The target is 7,8-dihydroneopterin aldolase from Commensalibacter.

Target sequence: MNFSLVWSGHYDIPLRRIFIRDLILMARIGVYDFEQENTQRIQLNISIGIPEEKGVGPDILSRTVSYADIVDDVKDTVLQTHFHLVETLAETLADRILKDKRIQVVRVMIEKLDIIPETAGVGVEIERWNR

Starting minibinder sequence: SEEREEREFRAYRAAMERFEREPGRESTRLFLAAAEAEAAGDHARADELFGQANALLKVEYPEIDRLRFPEDGTDPVEAARRYQRLVRRFRAER

The predicted pose of the binder on its target:
């Protein structure tokens, strides 16, 4: 899937994009209790924008945002919480990710994969700015 | 394997062509109703209708159910990725 690189808002400095593409997880989403034994598959695509620095920076981990840490936080959030709506999960993830103030914007797309067999997935995409 | 992927695609294509020719099947009506409920923001009803539609799909189109939820020990995530490839290929060839 081609994830859009164009952010919806204005930003005065260039942004570096760090992303997680096509992460598939088992999740319990929805109100109806019959799915307690039937988790559904969701697919997440997450992009974050941080300010781009000129030149080649130092080769140290502390200068960047760890996508591995974001993946772990996403997994924990999905595992620990029953969300009724995929929209609420997306909003919760965006809020958690934006707690790192280096991150200026996050885009979260979540697809339910098991709803409509003719599709590869159906879902939502949101974008949130740390302003 | 390539041979398994081709066999699965042929099964998927045949099922989808049959599915498209049989409008008004009850599982189809339930999936459409679930989509309408989701679009209207009635997510509890959408989830209920989705569950009913999937249960009925197992009876009406067992070949689709086996592709989505294989009983051969395949990891559910890998099964989902394989199914997505079948869907995308079908769309691309149309």
């Amino acid at each position: 899937m081609n994830f859009s690189l164009v952010w919806s808002g204005h930003y005065d400095i260039p942004l570096r994009r760090i992303f997680i593409r096509d992460l598939i997880l088992m999740a319990r989403i929805g109100v109806y209790d019959f799915e307690q034994e039937n988790t559904q598959r969701i697919q997440l695509n997450i992009s974050i924008g941080i300010p781009e620095e000129k030149g080649v920076g130092p080769d140290i981990l502390s200068r960047t945002v760890s996508y591995a840490d974001i993946v772990d936080d996403v997994k924990d959030t999905v595992l620990q919480t029953h969300f009724h709506l995929v929209e609420t999960l997306a909003e919760t993830l965006a809020d958690r990710i934006l707690k790192d103030k280096r991150i200026q914007v996050v885009r979260v797309m979540i697809e339910k994969l098991d709803i409509i067999p003719e599709t590869a997935g159906v879902g939502v995409e949101i974008e949130r700015w740390n302003r | 394997s390539e041979e398994r992927e081709e066999r699965e695609f042929r099964a998927y294509r045949a099922a989808m062509e049959r599915f498209e020719r049989e409008p008004g099947r009850e599982s189809t009506r339930l999936f459409l109703a679930a989509a309408e409920a989701e679009a209207a923001g009635d997510h509890a009803r959408a989830d209920e209708l989705f569950g009913q539609a999937n249960a009925l799909l197992k009876v009406e189109y067992p070949e689709i159910d086996r592709l989505r939820f294989p009983e051969d020990g395949t990891d559910p995530v890998e099964a989902a990725r394989r199914y997505q490839r079948l869907v995308r290929r079908f769309r691309a060839e149309r």

Every structure and binding outcome described here comes from computational prediction, and none has been measured.

Round 1 makes the substitutions S27I and H43Y in the binder. Predicted binding improves, and the variant becomes the current lead. H43, in the third helix, lies against target L85, whereas Y43 only grazes target Y32. Position 27, in the second helix, has no lasting contact in either form. Elsewhere, binder E38 leaves the like-charged target E87 to pack and hydrogen-bond with Y32, and binder T28 gains a hydrogen bond to target E118. These gains may outweigh some packing lost at target G30 and I115, but neither substitution can be credited alone.

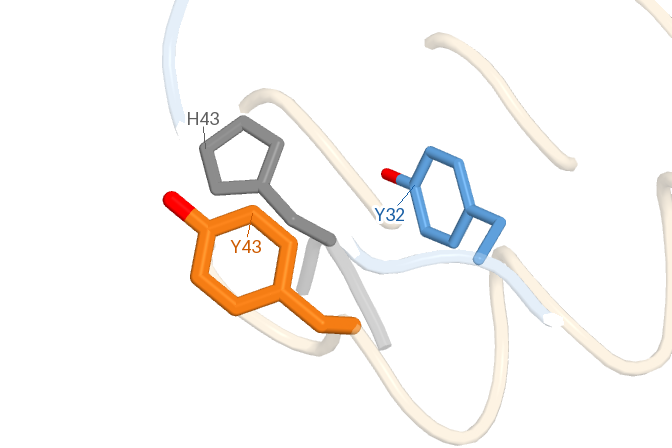
H43Y beside target Y32, with the old side chain in gray, the new one in orange and the target in blue. Here and below, any dashes link polar atoms that lie close in one sampled model; only those that persist from model to model count as bonds in the text.

In round 2, the model indicates that A11E, Y12F, E20L and Y83F together probably lower affinity sharply. The variant has no reliable placement on the target and is dropped. The replaced first-helix residues have little or no target contact, while Y83, in the fifth helix, hydrogen-bonds to the backbone of target P117. Phenylalanine lacks the hydroxyl for such a bond, which is one possible cause.

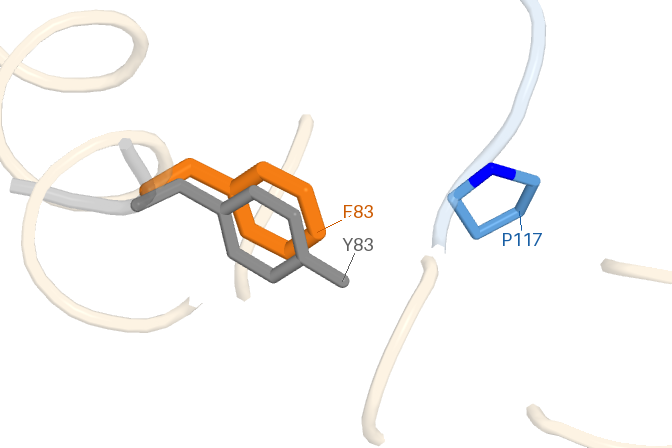
Y83F shown with target P117.

Introducing Q84F in round 3 is predicted to weaken binding greatly. In the current lead, this fifth-helix glutamine hydrogen-bonds to target Q43 and to the backbone of target A120. An amide can both donate and accept hydrogen bonds, whereas a phenyl ring offers no equivalent and needs more room. Either difference could explain why no dependable complex emerges.

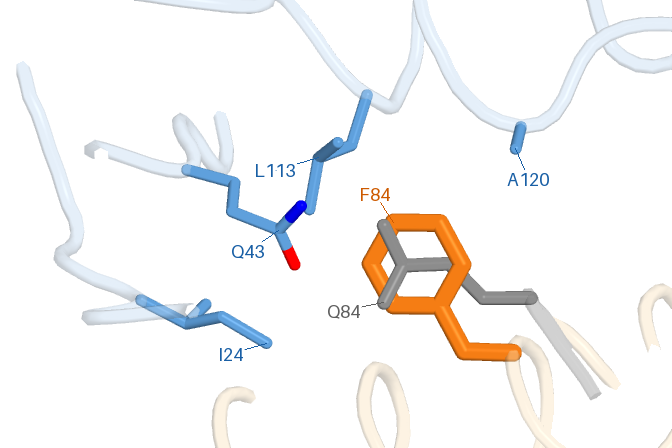
Q84F among target I24, Q43, L113 and A120.

Round 4 brings in Y12M, A46G, R68K and R81K. The computed outcome is a steep decline, with no settled binding mode. Binder R68, in the fourth helix, bonds through its backbone to target R41, hydrogen-bonds to the backbone of D114, and rests on D114 and P117. Binder R81 bonds to the backbone of target D22 and lies against I24. Lysine keeps the charge but lacks arginine's flat, donor-rich guanidinium group. Glycine, meanwhile, removes the methyl that meets target Y32 and may loosen the third helix, so the loss has several plausible sources.

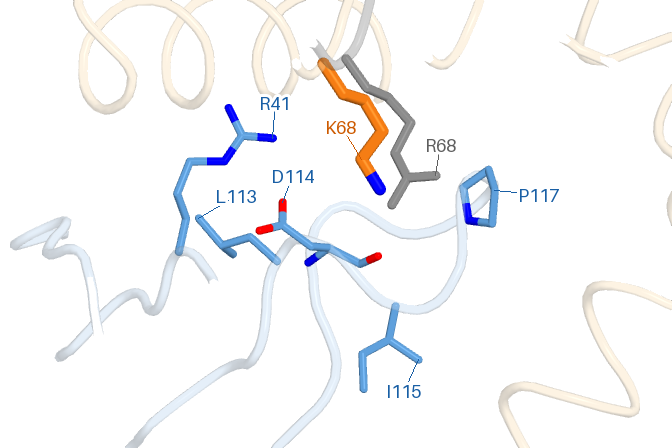
R68K with target R41, L113, D114, I115 and P117.

According to the model, Q84H in round 5 probably causes a large drop in affinity. The binder can no longer be placed with confidence. Histidine is polar, but its rigid ring sets its donor and acceptor atoms differently from glutamine's flexible amide. Polarity alone seems insufficient beside target Q43 and A120, where reach and shape are also likely to matter.

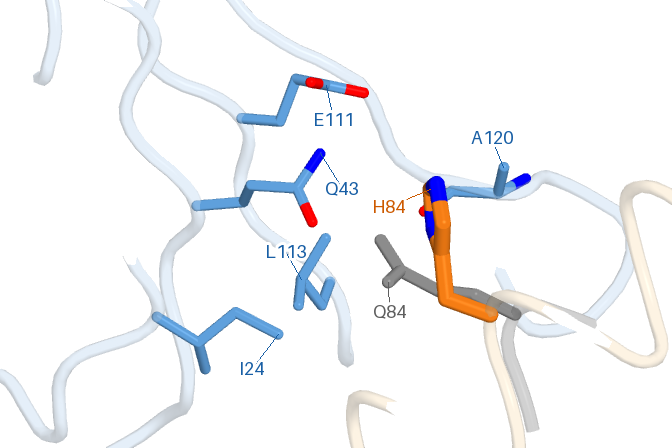
Q84H among target I24, Q43, E111, L113 and A120.

Introducing A79Y in round 6 is expected to reduce binding severely. The binder's alanine, in the fifth helix, only brushes target R41, and the tyrosine variant finds no convincing fit. A large ring here may crowd either R41 or the binder's own fold. A residue with little contact does not necessarily have room to grow.

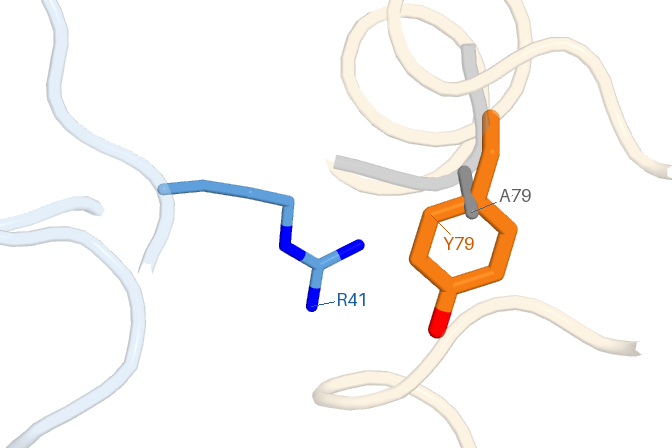
A79Y next to target R41.

Round 7 makes the single substitution V87G. Predicted binding is about unchanged, and the current lead is kept. Valine, late in the fifth helix, rests on target T119 and A120, while glycine maintains no contact. The valine's packing therefore appears to contribute little.

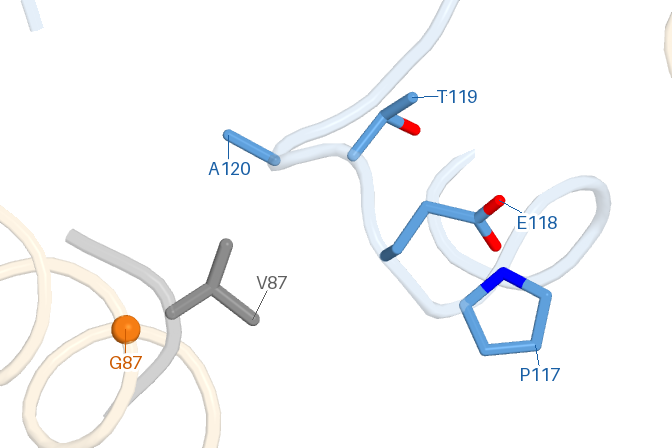
V87G alongside target P117, E118, T119 and A120.

In round 8, A80Q with V87R probably lowers affinity by a wide margin, according to the model. Binder A80 fits its methyl group against target I24 and R41, where a longer, polar glutamine may not be accommodated. Arginine also brings length and charge to the contact with target T119 and A120. The variant has no trustworthy bound structure, and this round cannot separate the two effects.

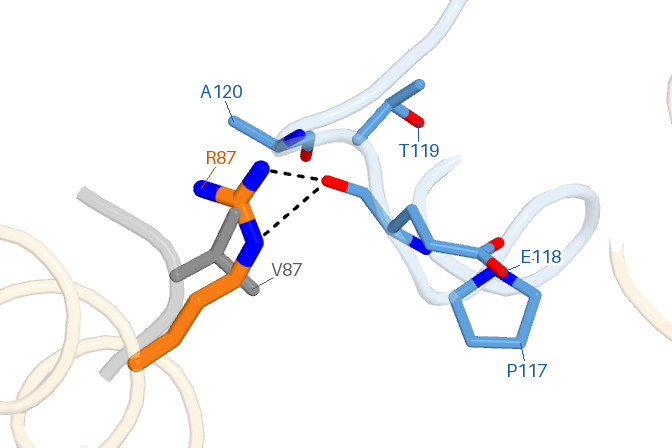
V87R with target P117, E118, T119 and A120.

Introducing Y12I, R68K and F69Y in round 9 is predicted to cut binding sharply, leaving the binder's position uncertain. Binder Y12 only grazes target P117, but R68 and the adjoining loop residue F69 both engage target R41 and D114. Lysine alters the hydrogen-bonding geometry, and tyrosine adds a hydroxyl that needs space and a partner. R68K has now appeared in two heavy losses, which is suggestive, although other substitutions accompany it each time.

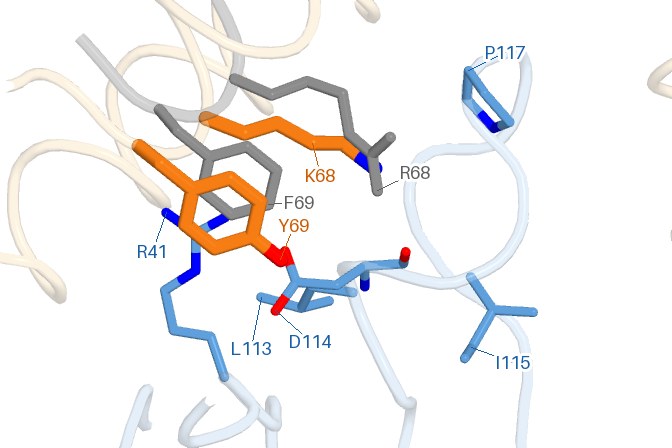
R68K and F69Y with target R41, L113, D114, I115 and P117.

Round 10 combines D47N, R81L and Q84V. The modelled outcome is a decline, although a bound structure persists. Binder N47 keeps the aspartate's contacts with target Y32 and D33 and replaces a like-charge encounter with D33 by a hydrogen bond, which looks favorable. Binder L81 still meets target I24 but loses the bond to the D22 backbone. Binder V84 leans on target L113 and gives up the bonds to Q43 and A120. The polar losses along the fifth helix plausibly outweigh any gain at position 47.

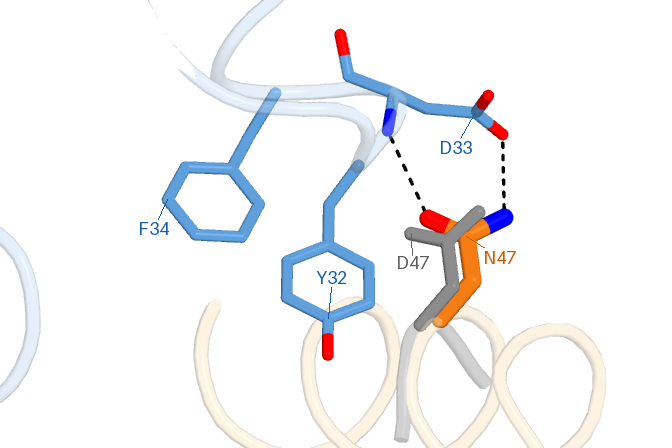
D47N beside target Y32, D33 and F34.

For round 11, the model suggests that N54F and F69Q probably reduce affinity greatly. No well-defined complex results. Binder N54, in the third helix, has only a glancing contact with target F34, and phenylalanine adds considerable bulk there. Glutamine at position 69 removes the flat ring that lies against target R41 and D114. Aromatic faces pair well with arginine, so that loss is a reasonable suspect, though it is not isolated.

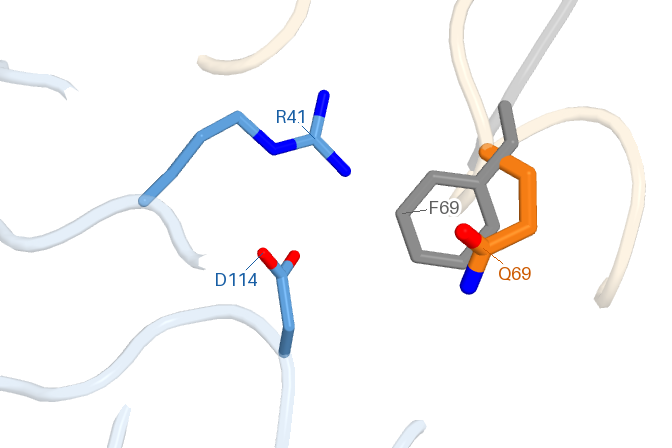
F69Q with target R41 and D114.

Introducing D47S in round 12 is predicted to strengthen binding, and the variant becomes the current lead. The third-helix aspartate contacts target Y32 and D33 and bonds to the D33 backbone, but it also holds a negative charge near that acidic residue. Small, neutral serine merely skims target V31, so relief of repulsion may be worth more than the contacts surrendered. The first helix also engages, with binder Y12 and F19 reaching target P117 and binder M16 reaching E118. In the second helix, T28 and E38 lose their hydrogen bonds to the target, and F31 leaves target I116.

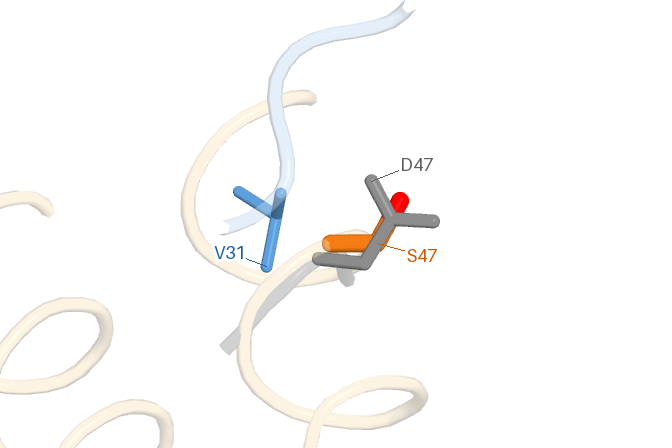
D47S near target V31.

Round 13 changes the binder by Q84A. The result is a large fall in predicted binding, with no reliable placement. Alanine is small and suits a helix, so crowding is an unlikely cause. It cannot, however, reproduce glutamine's hydrogen bonds to target Q43 and A120. Taken with the phenylalanine, histidine and valine variants, this suggests that the site favors an amide of glutamine's length.

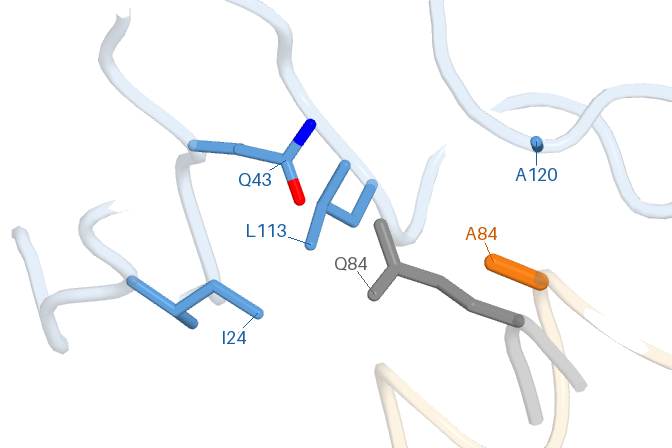
Q84A among target I24, Q43, L113 and A120.

In round 14, the model finds that P23Q, A35V, L57W and V87R probably raise affinity, and all four pass into the current lead. Binder R87 keeps the packing on target T119 and A120 and adds a hydrogen bond to the E118 backbone. Binder W57 offers target P117 a broad aromatic face in place of leucine, a pairing that generally suits proline. Binder V35 just reaches target I116, and loop residue Q23 makes no persistent contact.

The binder also shifts, recovering the second-helix contacts lost in round 12 and giving up the first-helix contacts gained there. The benefit cannot be assigned to one substitution. Since arginine is tolerated at position 87 here, A80Q becomes the likelier cause of the loss in round 8, although the surrounding sequence differs.

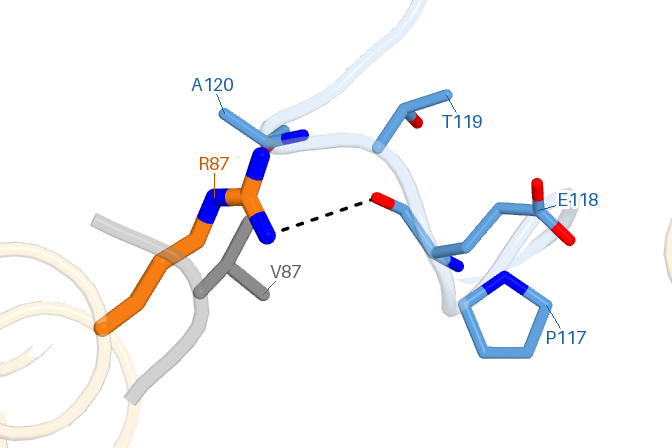
V87R alongside target P117, E118, T119 and A120.

Introducing F19E and R68E in round 15 is expected to weaken binding drastically. Binder F19 lies against target E118, and binder R68 bonds to the backbone of target D114, so each substitution puts a carboxylate near an acidic residue. R68 also sits close to the positive target R41, which might make a charge reversal seem helpful. Yet no credible complex forms, perhaps because new repulsion and lost contacts exceed any such benefit.

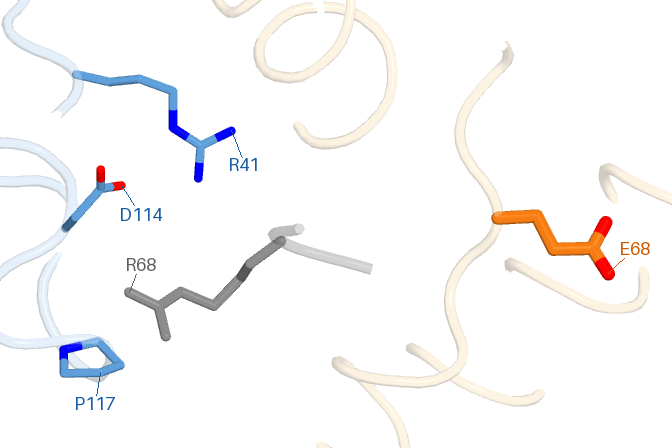
R68E with target R41, D114 and P117.

Round 16 applies F31M and F69R. Computed binding declines steeply, and the binding mode becomes uncertain. Binder F31 covers target I116 and P117 with a rigid ring that flexible methionine may imitate poorly. Arginine at position 69 replaces another ring and brings positive charge toward target R41. Either substitution, or both, could be responsible.

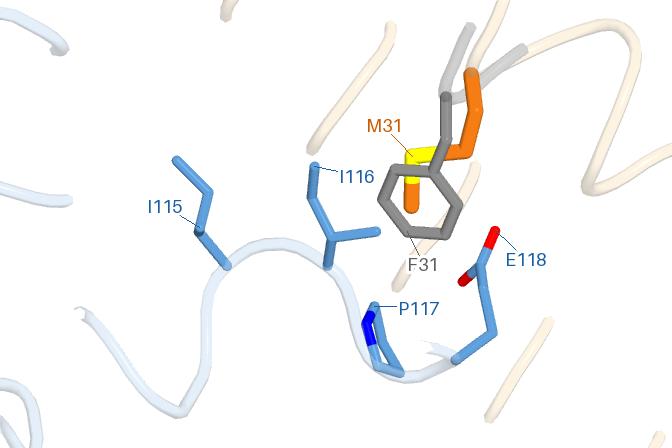
F31M beside target I115, I116, P117 and E118.

By the model's estimate, Y12F, A53G and D65E in round 17 probably increase affinity, and the variant becomes the current lead. None of these positions, in the first, third and fourth helices, holds a steady target contact before or after. Elsewhere, binder N54 settles against target P117, binder Q84 exchanges its bond to target Q43 for one to the A120 backbone, and binder R81 releases target D22 and I24. These contacts do not clearly explain the gain, which may reflect an adjustment within the helical bundle.

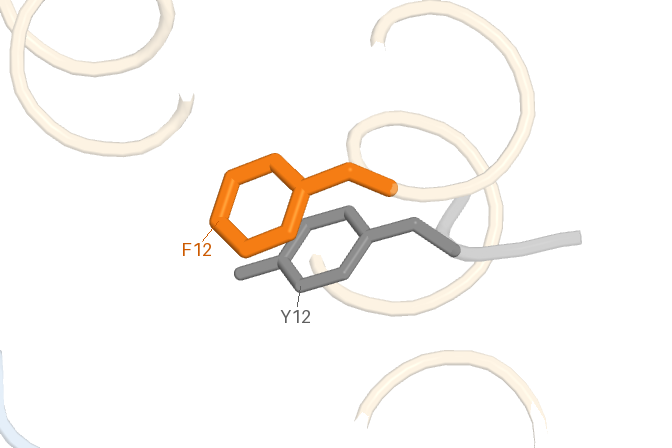
Y12F, with no target residue close enough to be drawn.

Introducing E38F in round 18 is predicted to lower binding. The second-helix glutamate both packs against target Y32 and hydrogen-bonds to it. Phenylalanine retains only the packing, and binder Y43 loses its own contact with Y32. This target tyrosine seems better served by a polar partner at position 38 than by another ring.

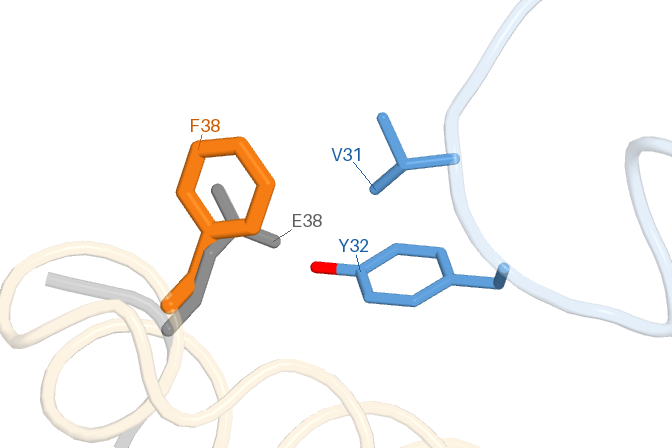
E38F near target V31 and Y32.

Round 19 makes the substitutions F31Y, W57N, R68L and P76F. The predicted outcome is a severe decline, without a dependable bound structure. Binder F31, W57 and R68 all touch target P117, so its surroundings change from several sides at once. Leucine also lacks arginine's side-chain donors. Binder P76 rests on target M26 and bonds through its backbone to R41, an arrangement that a bulky phenylalanine could disturb. The individual effects remain unresolved.

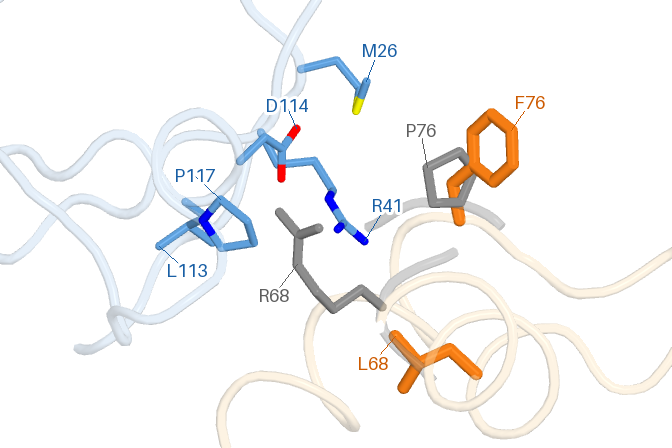
P76F and R68L with target M26, R41, L113, D114 and P117.

The best design overall is the lead from round 17, which is predicted to bind far better than the starting binder and has a confidently modelled interface. It carries Y12F, P23Q, S27I, A35V, H43Y, D47S, A53G, L57W, D65E and V87R.

Final sequence: SEEREEREFRAFRAAMERFEREQGREITRLFLAAVEAEAAGDYARASELFGQGNALWKVEYPEIERLRFPEDGTDPVEAARRYQRLRRRFRAER

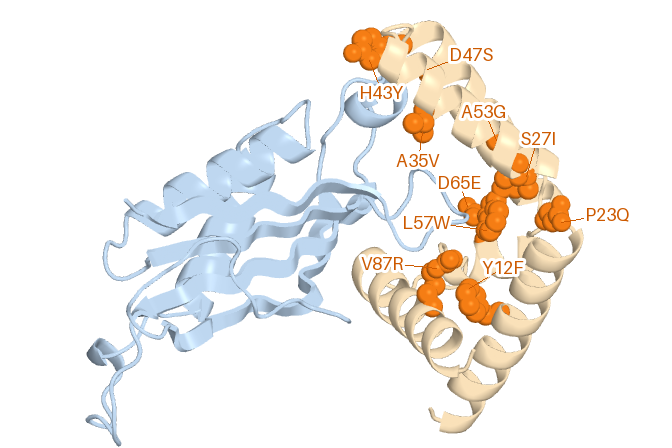
The whole final complex, with the target in pale blue, the binder in pale orange and the side chains that differ from the start as orange spheres.

The predictions favor a binder that surrounds the target loop from L113 to A120, covering its nonpolar side chains and hydrogen-bonding to its backbone. Aromatic residues at binder positions 31, 50 and 57 cover target I115, I116 and P117, while binder F19 and T28 meet target E118. Binder N54, R68, Q84 and R87 supply the bonds to the loop's backbone. Glutamine at 84 has the strongest support, since every replacement tried alone brings a large predicted loss. The case for arginine at 68 and phenylalanine at 69, which span target R41 and D114, is consistent but rests on combined substitutions. Position 87 is more permissive.

Around target Y32, the predictions favor a hydrogen-bonding glutamate at binder position 38, packing from Y43, A46 and F50, and a small neutral residue at 47. Against the target strands bearing I24, M26 and R41, the favored design keeps compact side chains at 76, 77 and 80, and its R88 forms a salt bridge with target D22. The predictions argue against bulk at binder position 79 and probably 80, acidic side chains near target D33 and possibly D114, and hydrophobic rings in place of the hydrogen-bonding residues at binder positions 38 and 84.